Mutating an antibody Fv against a Burkholderia BrnT family toxin

The target was a BrnT family toxin from Burkholderia, possibly a single domain of it: MFLHPQLIPAPFVFDAAKDLANQLKHGISLRLAEFADWNDARAWPDERRDYGEPRWICVVPIDARLHVAVVVPRDGALRVVSLRKANNREIDRYDQDR

The starting Fv, numbered sequentially along each chain, was: VH: EVQLVQSGAEVKKPGSSVKVSCKASGYTSPFFSWSWVRQAPGQGLEWMGVINPPLDDINYAQKFQGRVTITADESTSTAYMELSSLRSEDTAVYYCARKESPRRSGPTYWGQGTLVTVSS VL: NFMLTQPHSVSESPGKTVTISCTRSSGKKRIRIKQWYQQRPGSAPTTVIYEGTKRASGVPDRFSGSIDSSSNSASLTISGLKTEDEADYYCQSDDVSRFYTVFGGGTKLTVL

Folding the sequences together gives this model.
């Protein structure tokens, strides 16, 4: 199973206002996405809405705990929109995706 | 260069507690977990638990739940492991371990180990 | 929880090749061995392989790691065996779904 080409190693960027909002909501800075083990990431398209651009839901370990990052590939970078700990349903999906 | 230096060997009586420290240097980022692992004489490696301060996460192996407490002081780059209600079976070398860098799941670095002997 | 099974011991002559296996217990998930450690008597473990296949700094290229999905196992291979390779070897995997670490039981390598 391949990482999607738009998710190849690239710089992570994020908006400061989104980072503050993520910290208030989830207790986690978006900057922590770059410390994740992207070699073990599982990703699929975010098809819940038409966002007008590719958006990906990534389940990725940070240290030994699974997290969910929503990212938008743009301009040679991965824009991090949100970052939080994975819930049990997302952990189960990660375990099924081989 | 990453270094993990642990506190010295201890001799303890059954029923008492021990607190082992692990000081890190050479890390360029505060984002690292601290794992504690022990090794009884002639035995393999046994995972005790982990703390990840930036994620506010702590997890203990079920065997040690209720007896082990892992803490960290990020201002001094030091983690601690306290094991209470000691028994002779707790005689072991206790190690702390951390990754060099979490960016790509880099190699794990180990402290030198702390021998804890539990005897009458 | 899962287990990582290693042979208890292996032995081989200097100059030869040895392979140490690490097998995840039967189950639904694929093996994800992250680290291989070498431990010489009286010393702390040191990393020889990380990310399943990458050699740590200072580790000779005669050490290699591999993954075999068909048998749900990982292997540490040491070629050109030297007497200094005599040590205990451990594999490690993290269960990121349940936030805990699993070590293999360890393999004593004897170089005869």

Every structure and binding outcome here was computed, and none was measured.

The first mutant, light K28Q in CDR-L1, had a predicted affinity on par with its parent, the starting Fv. Lys28 had made a backbone hydrogen bond to target Arg98, whereas the glutamine found no lasting partner. The salt bridge from light Lys29 to target Asp95 also went, and light Arg32 left both target Tyr94 and the like-charged Arg42, so losses and relief may have offset each other. The parent was kept.

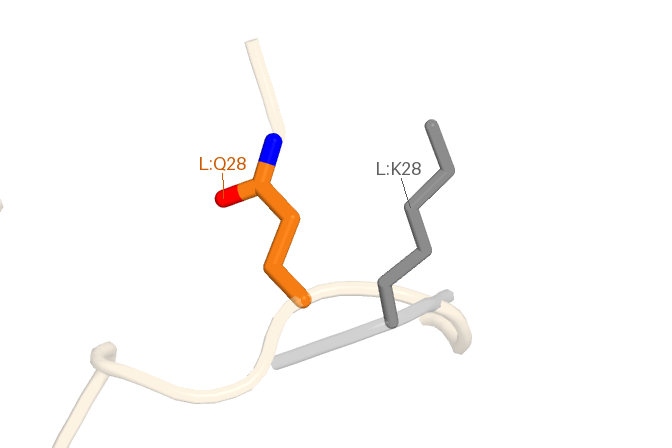
Light K28Q, with the old binder overlaid on the new pose, the old side chain gray and the new one orange; target residues, blue in other close-ups, are too distant to appear. Here and below, any dashes link polar atoms that lie close in one sampled model; the description keeps to bonds found in a majority of the models.

Heavy S105R, in CDR-H3, did not alter predicted binding. The serine had only grazed target Asp37, and the arginine, despite its complementary charge, settled on nothing. Light Phe99 picked up target Ile91 while light Arg32 lost Tyr94, and the mutation was not retained.

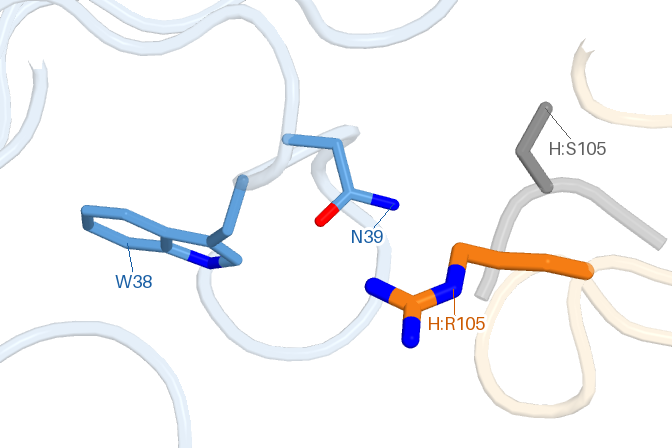
Heavy S105R near target Trp38 and Asn39, with the old binder overlaid on the new pose.

For heavy D57S, in CDR-H2, the prediction was weaker binding than the parent's. Asp57 had formed salt bridges with target Arg65 and Lys85, which a neutral hydroxyl cannot replace. The mutant could not be placed reliably on the target, so blaming the lost charge is an inference from the parent's structure. Asp57 stayed.

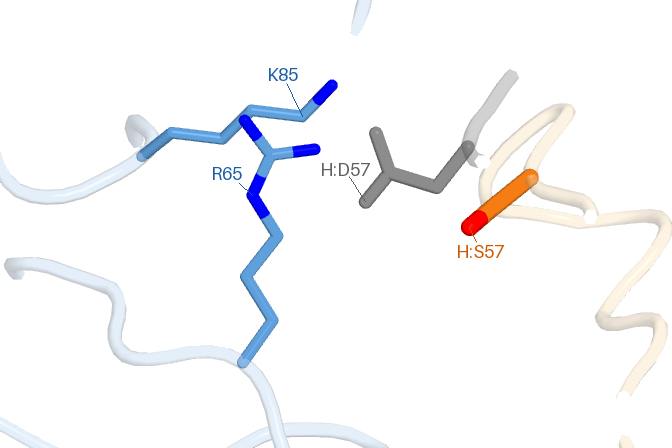
Heavy D57S with target Arg65 and Lys85.

Light F99Y, in CDR-L3, seemed inconsequential for modelled binding. Both rings lay against target Ala64 and Arg65, and the added hydroxyl gained no hydrogen bond to the target. The parent was unchanged.

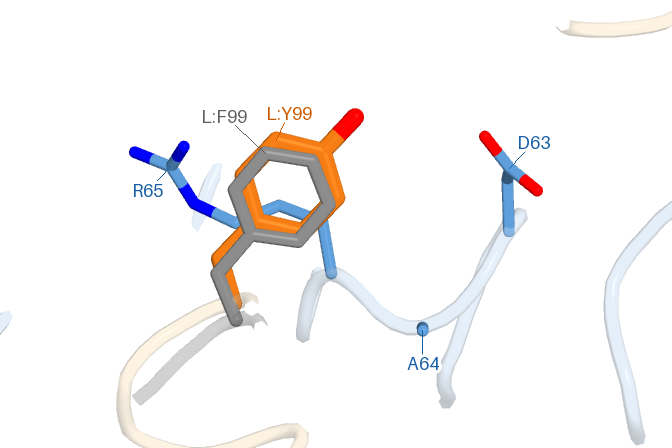
Light F99Y beside target Asp63, Ala64 and Arg65.

Introduced into the parent, heavy D57P + heavy R103K produced a large loss in predicted binding and was discarded. Proline removed the carboxylate that had paired with target Arg65 and Lys85, and may also have strained CDR-H2. Arg103, in CDR-H3, had only brushed target Glu34, Phe35 and Ala36. That made the proline the likelier cause, but the mutations were not separated and the mutant gave no trustworthy pose.

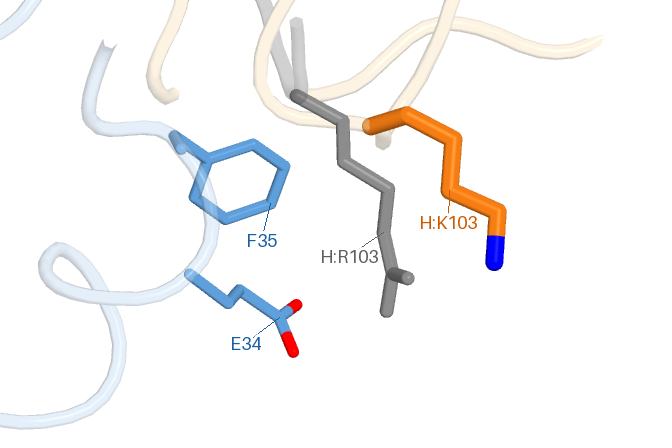
Heavy R103K with target Glu34 and Phe35.

In silico, the affinity of the heavy D57Q mutant declined relative to the parent. Again the complex was too uncertain to read, and the aspartate was kept. Glutamine offers reach and hydrogen bonding but no charge for target Arg65 and Lys85. Three quite different neutral replacements had now accompanied a loss, suggesting that the negative charge itself mattered.

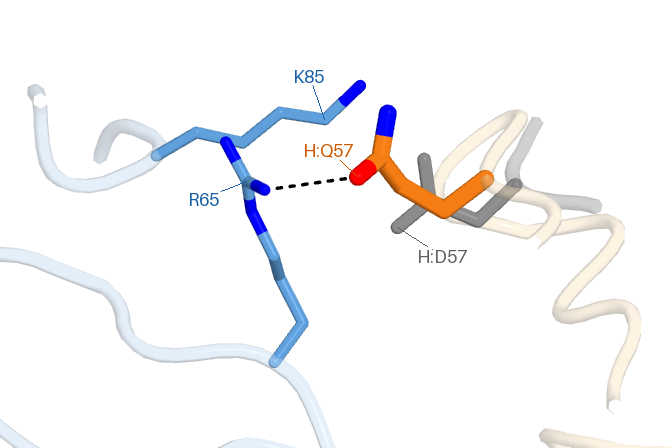
Heavy D57Q with target Arg65 and Lys85.

Light R30N, in CDR-L1, left computed binding about where it was and was not adopted. Arg30 had sat close to target Arg42, whereas the asparagine lightly touched Asp40 and Arg98. Light Arg32 also moved clear of target Arg42, but light Lys29 lost its packing and salt bridge with target Asp95, where light Lys28 now packed. Reduced repulsion was perhaps paid for with that ion pair.

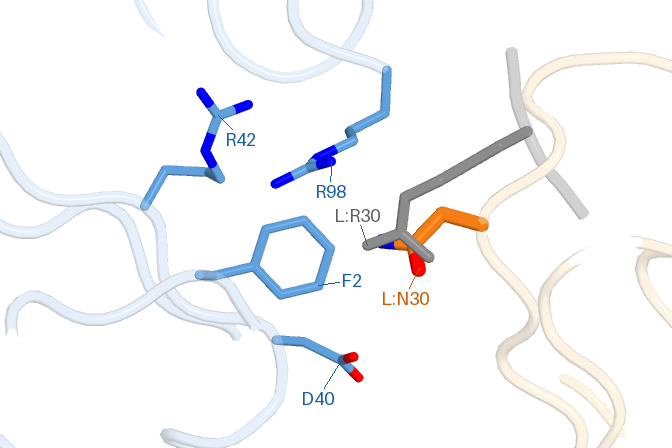
Light R30N among target Phe2, Asp40, Arg42 and Arg98.

For light D94H + light F99G, both in CDR-L3, the prediction was improved binding. Asp94 had scarcely reached target Ala64, and the histidine packed against it. Glycine gave up the phenyl ring's packing on target Ala64 and Arg65, keeping only a slight touch on Ala64, and light Arg32 moved away from target Arg42. Histidine may be a better neighbor for an alanine methyl than a carboxylate is, with glycine making room, although neither mutation was tested alone. This mutant became the parent.

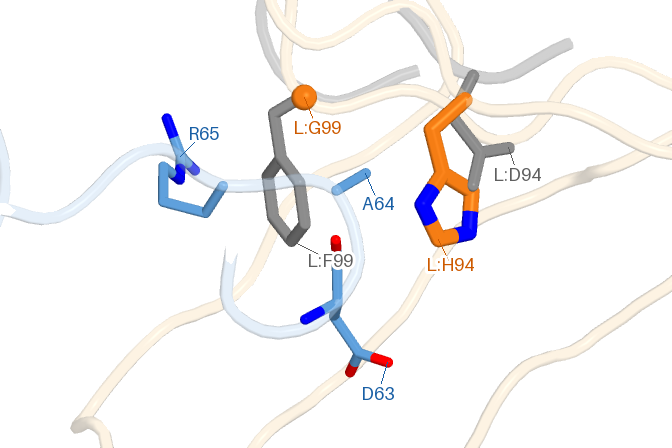
Light D94H + light F99G with target Asp63, Ala64 and Arg65.

Heavy P54I + light K29T appeared unfavorable to modelled binding in the new parent. In CDR-H2, Pro54 had skimmed target Gly27 and Leu32, and isoleucine held no stable contact. In CDR-L1, threonine exchanged the lysine's packing and salt bridge with target Asp95 for a hydrogen bond to that residue's backbone. Heavy Asp57 gained packing on target Arg65, but heavy Leu55 lost target Ile62 and light Arg32 returned toward target Arg42. Either mutation could have been responsible, and both were dropped.

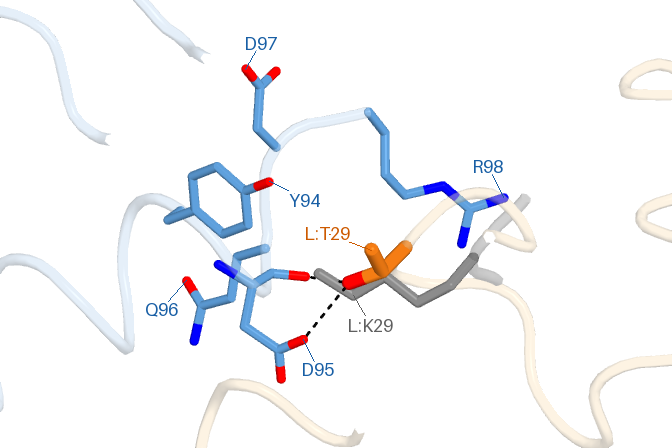
Light K29T alongside the target stretch from Tyr94 to Arg98.

Heavy P54G + heavy R103S produced no net change in predicted binding. Glycine kept the proline's marginal contacts with target Gly27 and Leu32, while serine grazed Glu34 alone where arginine had also reached Phe35. Heavy Phe31 and Phe32 gained packing on target Arg31 and Phe35, respectively. Neither replaced side chain looked essential in this setting, and the parent stood.

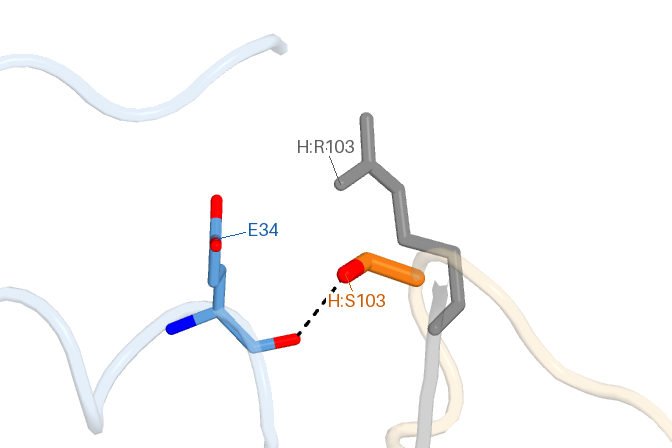
Heavy R103S near target Glu34, with the old binder overlaid on the new pose.

The computed affinity of heavy F31R + heavy V50F matched the parent's. In CDR-H1, Phe31 had rested on target Phe35, which the arginine hardly touched. At CDR-H2 position 50, a glancing contact with target Asp63 became one with Arg65. Heavy Asn59 gained packing on that arginine, possibly compensating for the lost aromatic contact, while light Arg32 again approached target Arg42. Neither mutation was carried forward.

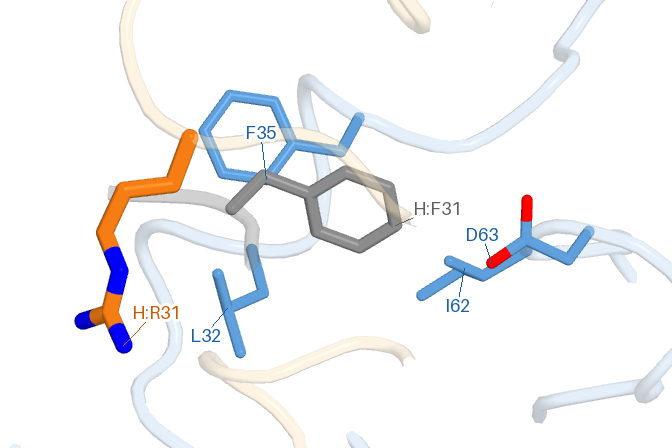
Heavy F31R with target Leu32, Phe35, Ile62 and Asp63.

Light R30Y made no appreciable difference to predicted binding and was set aside. In this parent Arg30 only brushed target Arg98, whereas the tyrosine packed against Asp40 and hydrogen-bonded to it. The added contacts did not explain the flat result, but together with the asparagine mutant it suggested a tolerant position.

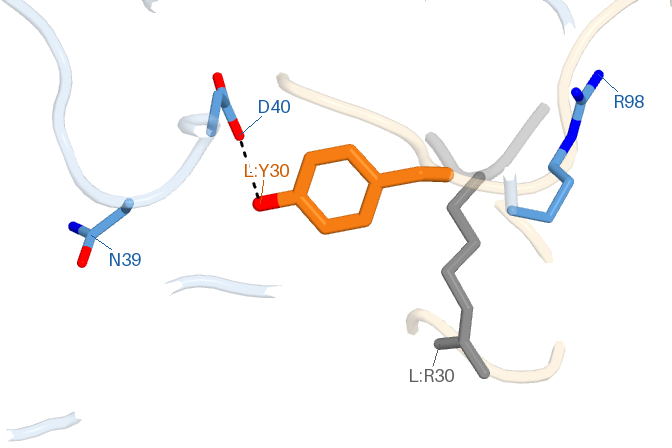
Light R30Y with target Asn39, Asp40 and Arg98.

For heavy P54V, the prediction was weakened binding, so the proline stayed. Valine actually packed on target Leu32, which proline had only skimmed, and heavy Phe31 gained target Arg31, although light Arg32 drew near target Arg42. Both mutants with a beta-branched residue here had fared worse and the glycine mutant had not. One reading is that this turn needs a backbone conformation that valine and isoleucine adopt poorly.

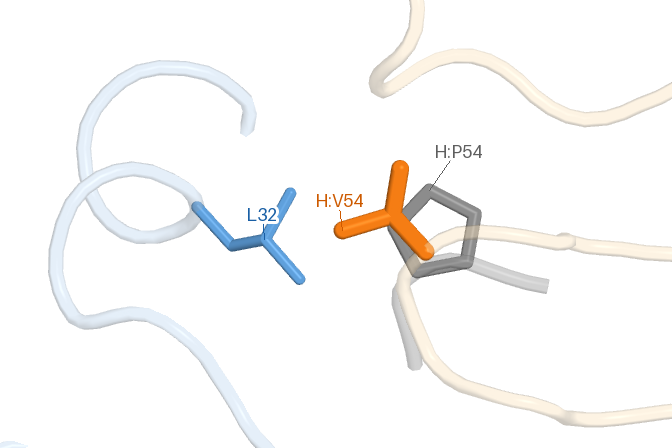
Heavy P54V beside target Leu32.

Placed in the parent, heavy R103Y + light V96I seemed detrimental to computed binding. Tyrosine made the same faint contacts with target Glu34 and Phe35 as arginine had. In CDR-L3, Val96 had packed on target Leu66 and Tyr94, and isoleucine kept only Leu66. A poorer fit to that hydrophobic patch was plausible, though the tyrosine could not be excluded as a cause. The pair was rejected.

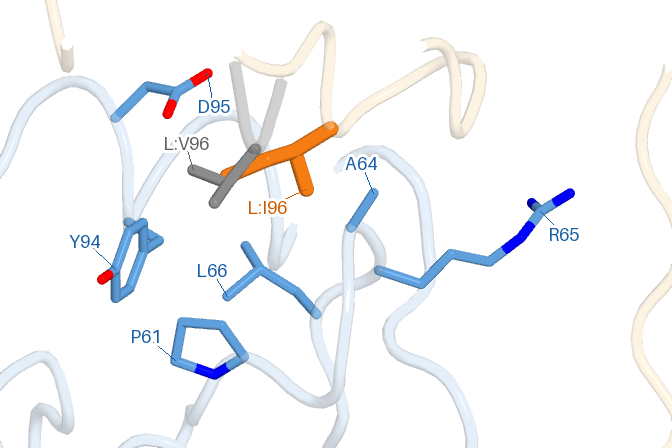
Light V96I with target Pro61, Ala64, Arg65, Leu66, Tyr94 and Asp95.

Introduced together, heavy P102R + light K29R produced a gain in predicted binding. In CDR-H3, Pro102 had been only marginally in contact with target Phe35, and the arginine formed a salt bridge with Glu34. Light Arg29 preserved the lysine's packing and salt bridge with target Asp95, and light Arg32 gained a hydrogen bond to target Tyr94. Both new arginines thus faced acidic residues on target helices, a reasonable basis for the gain, though their shares could not be separated. This mutant became the parent.

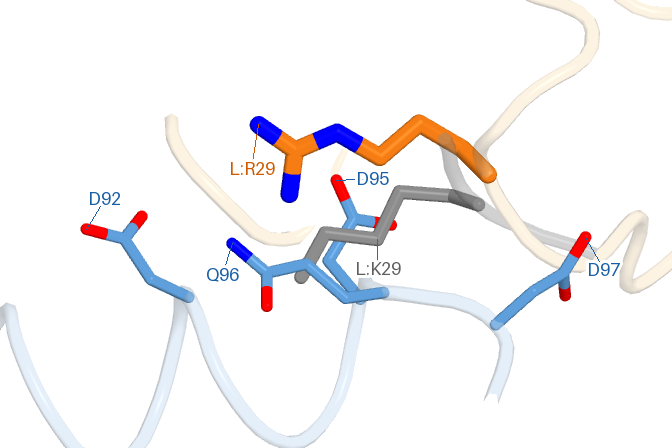
Light K29R near target Asp92, Asp95, Gln96 and Asp97, with the old binder overlaid on the new pose.

In silico, the affinity of light V96F improved over that parent. Valine had been lying against target Leu66, Tyr94 and Asp95, while phenylalanine covered Pro61, Ala64, Leu66 and Tyr94. Light His94 also gained packing on target Asp63. The broad, flat ring probably filled this largely nonpolar patch better than a beta-branched side chain could, which would also fit the isoleucine result. The mutation was carried forward.

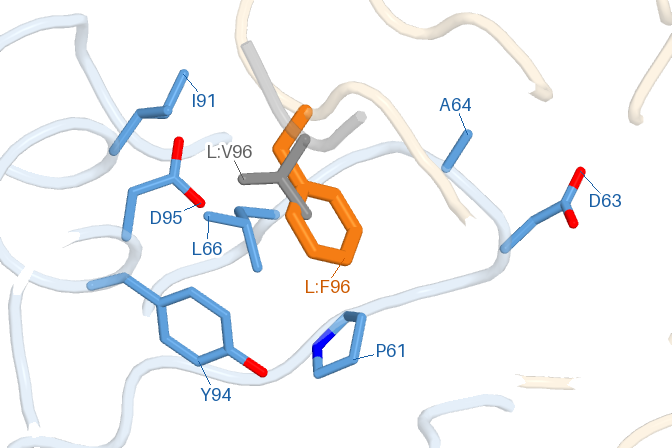
Light V96F among target residues including Pro61, Ala64, Leu66, Ile91 and Tyr94.

In this binder, heavy R102Y did not shift modelled binding. Arg102 now only grazed target Glu34, so its salt bridge had not persisted into the current parent. Tyrosine packed on both Glu34 and Phe35 without evident benefit, suggesting that the position did not strictly need a charge. The arginine remained.

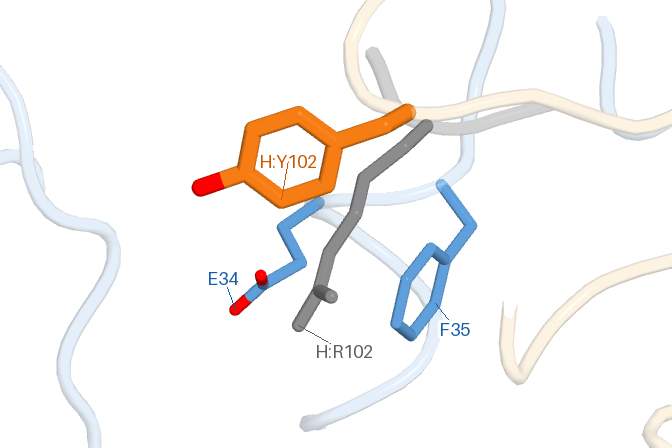
Heavy R102Y with target Glu34 and Phe35.

For heavy N52L, in CDR-H2, predicted binding was unchanged relative to the parent. Asn52 had hydrogen-bonded to target Asp63 in the starting Fv but by now packed on Phe35, and the similarly sized leucine did likewise. Heavy Asn59 gained packing on target Arg65, and heavy Arg103 lost a hydrogen bond to the backbone of target Ile8. The parent was kept.

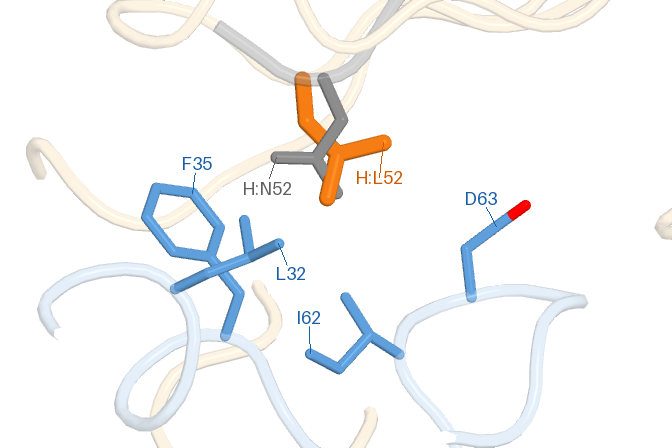
Heavy N52L with target Leu32, Phe35, Ile62 and Asp63, with the old binder overlaid on the new pose.

The best design therefore carried heavy P102R + light K29R + light D94H + light V96F + light F99G. It had a confidently modelled interface and was predicted to bind far better than the starting Fv. Its sequence was: VH: EVQLVQSGAEVKKPGSSVKVSCKASGYTSPFFSWSWVRQAPGQGLEWMGVINPPLDDINYAQKFQGRVTITADESTSTAYMELSSLRSEDTAVYYCARKESRRRSGPTYWGQGTLVTVSS VL: NFMLTQPHSVSESPGKTVTISCTRSSGKRRIRIKQWYQQRPGSAPTTVIYEGTKRASGVPDRFSGSIDSSSNSASLTISGLKTEDEADYYCQSHDFSRGYTVFGGGTKLTVL

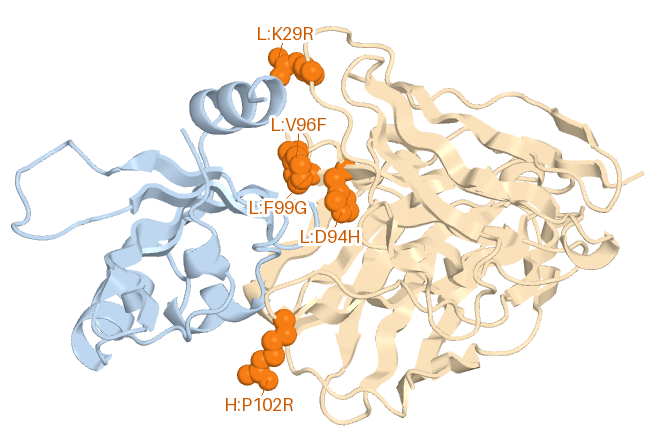
The final complex, with the target pale blue, the binder pale orange and side chains that differ from the start as orange spheres.

Taken together, the predictions favored a binder that covered two nonpolar patches and matched the charges around them. On target Pro61, Ala64, Leu66 and Tyr94, they preferred an aromatic ring at light 96, the only gain traced to a single mutation, with histidine at light 94 and glycine at light 99 favored as a pair nearby. The other patch, around target Leu32, Phe35 and Ile62, was covered by heavy Phe31, Asn52, Pro54 and Leu55, although positions 31 and 52 tolerated the changes tried.

The clearest charge preference was for an acid at heavy 57, facing target Arg65. Elsewhere the models paired bases with target acids: light Arg29 with Asp92 and Asp95, light Lys34 with Asp37 and Asp40, light Arg32 with Asp40, and heavy Lys99 with Asp63. Heavy Arg103 ended up hydrogen-bonded extensively to the target backbone, though it was never mutated in that arrangement. The predictions argued against neutralizing heavy 57 and against beta-branching at heavy 54. They also cast doubt on threonine at light 29 and isoleucine at light 96, each seen only in a double mutant. Extra contacts from tyrosine at light 30 or heavy 102 brought no predicted advantage.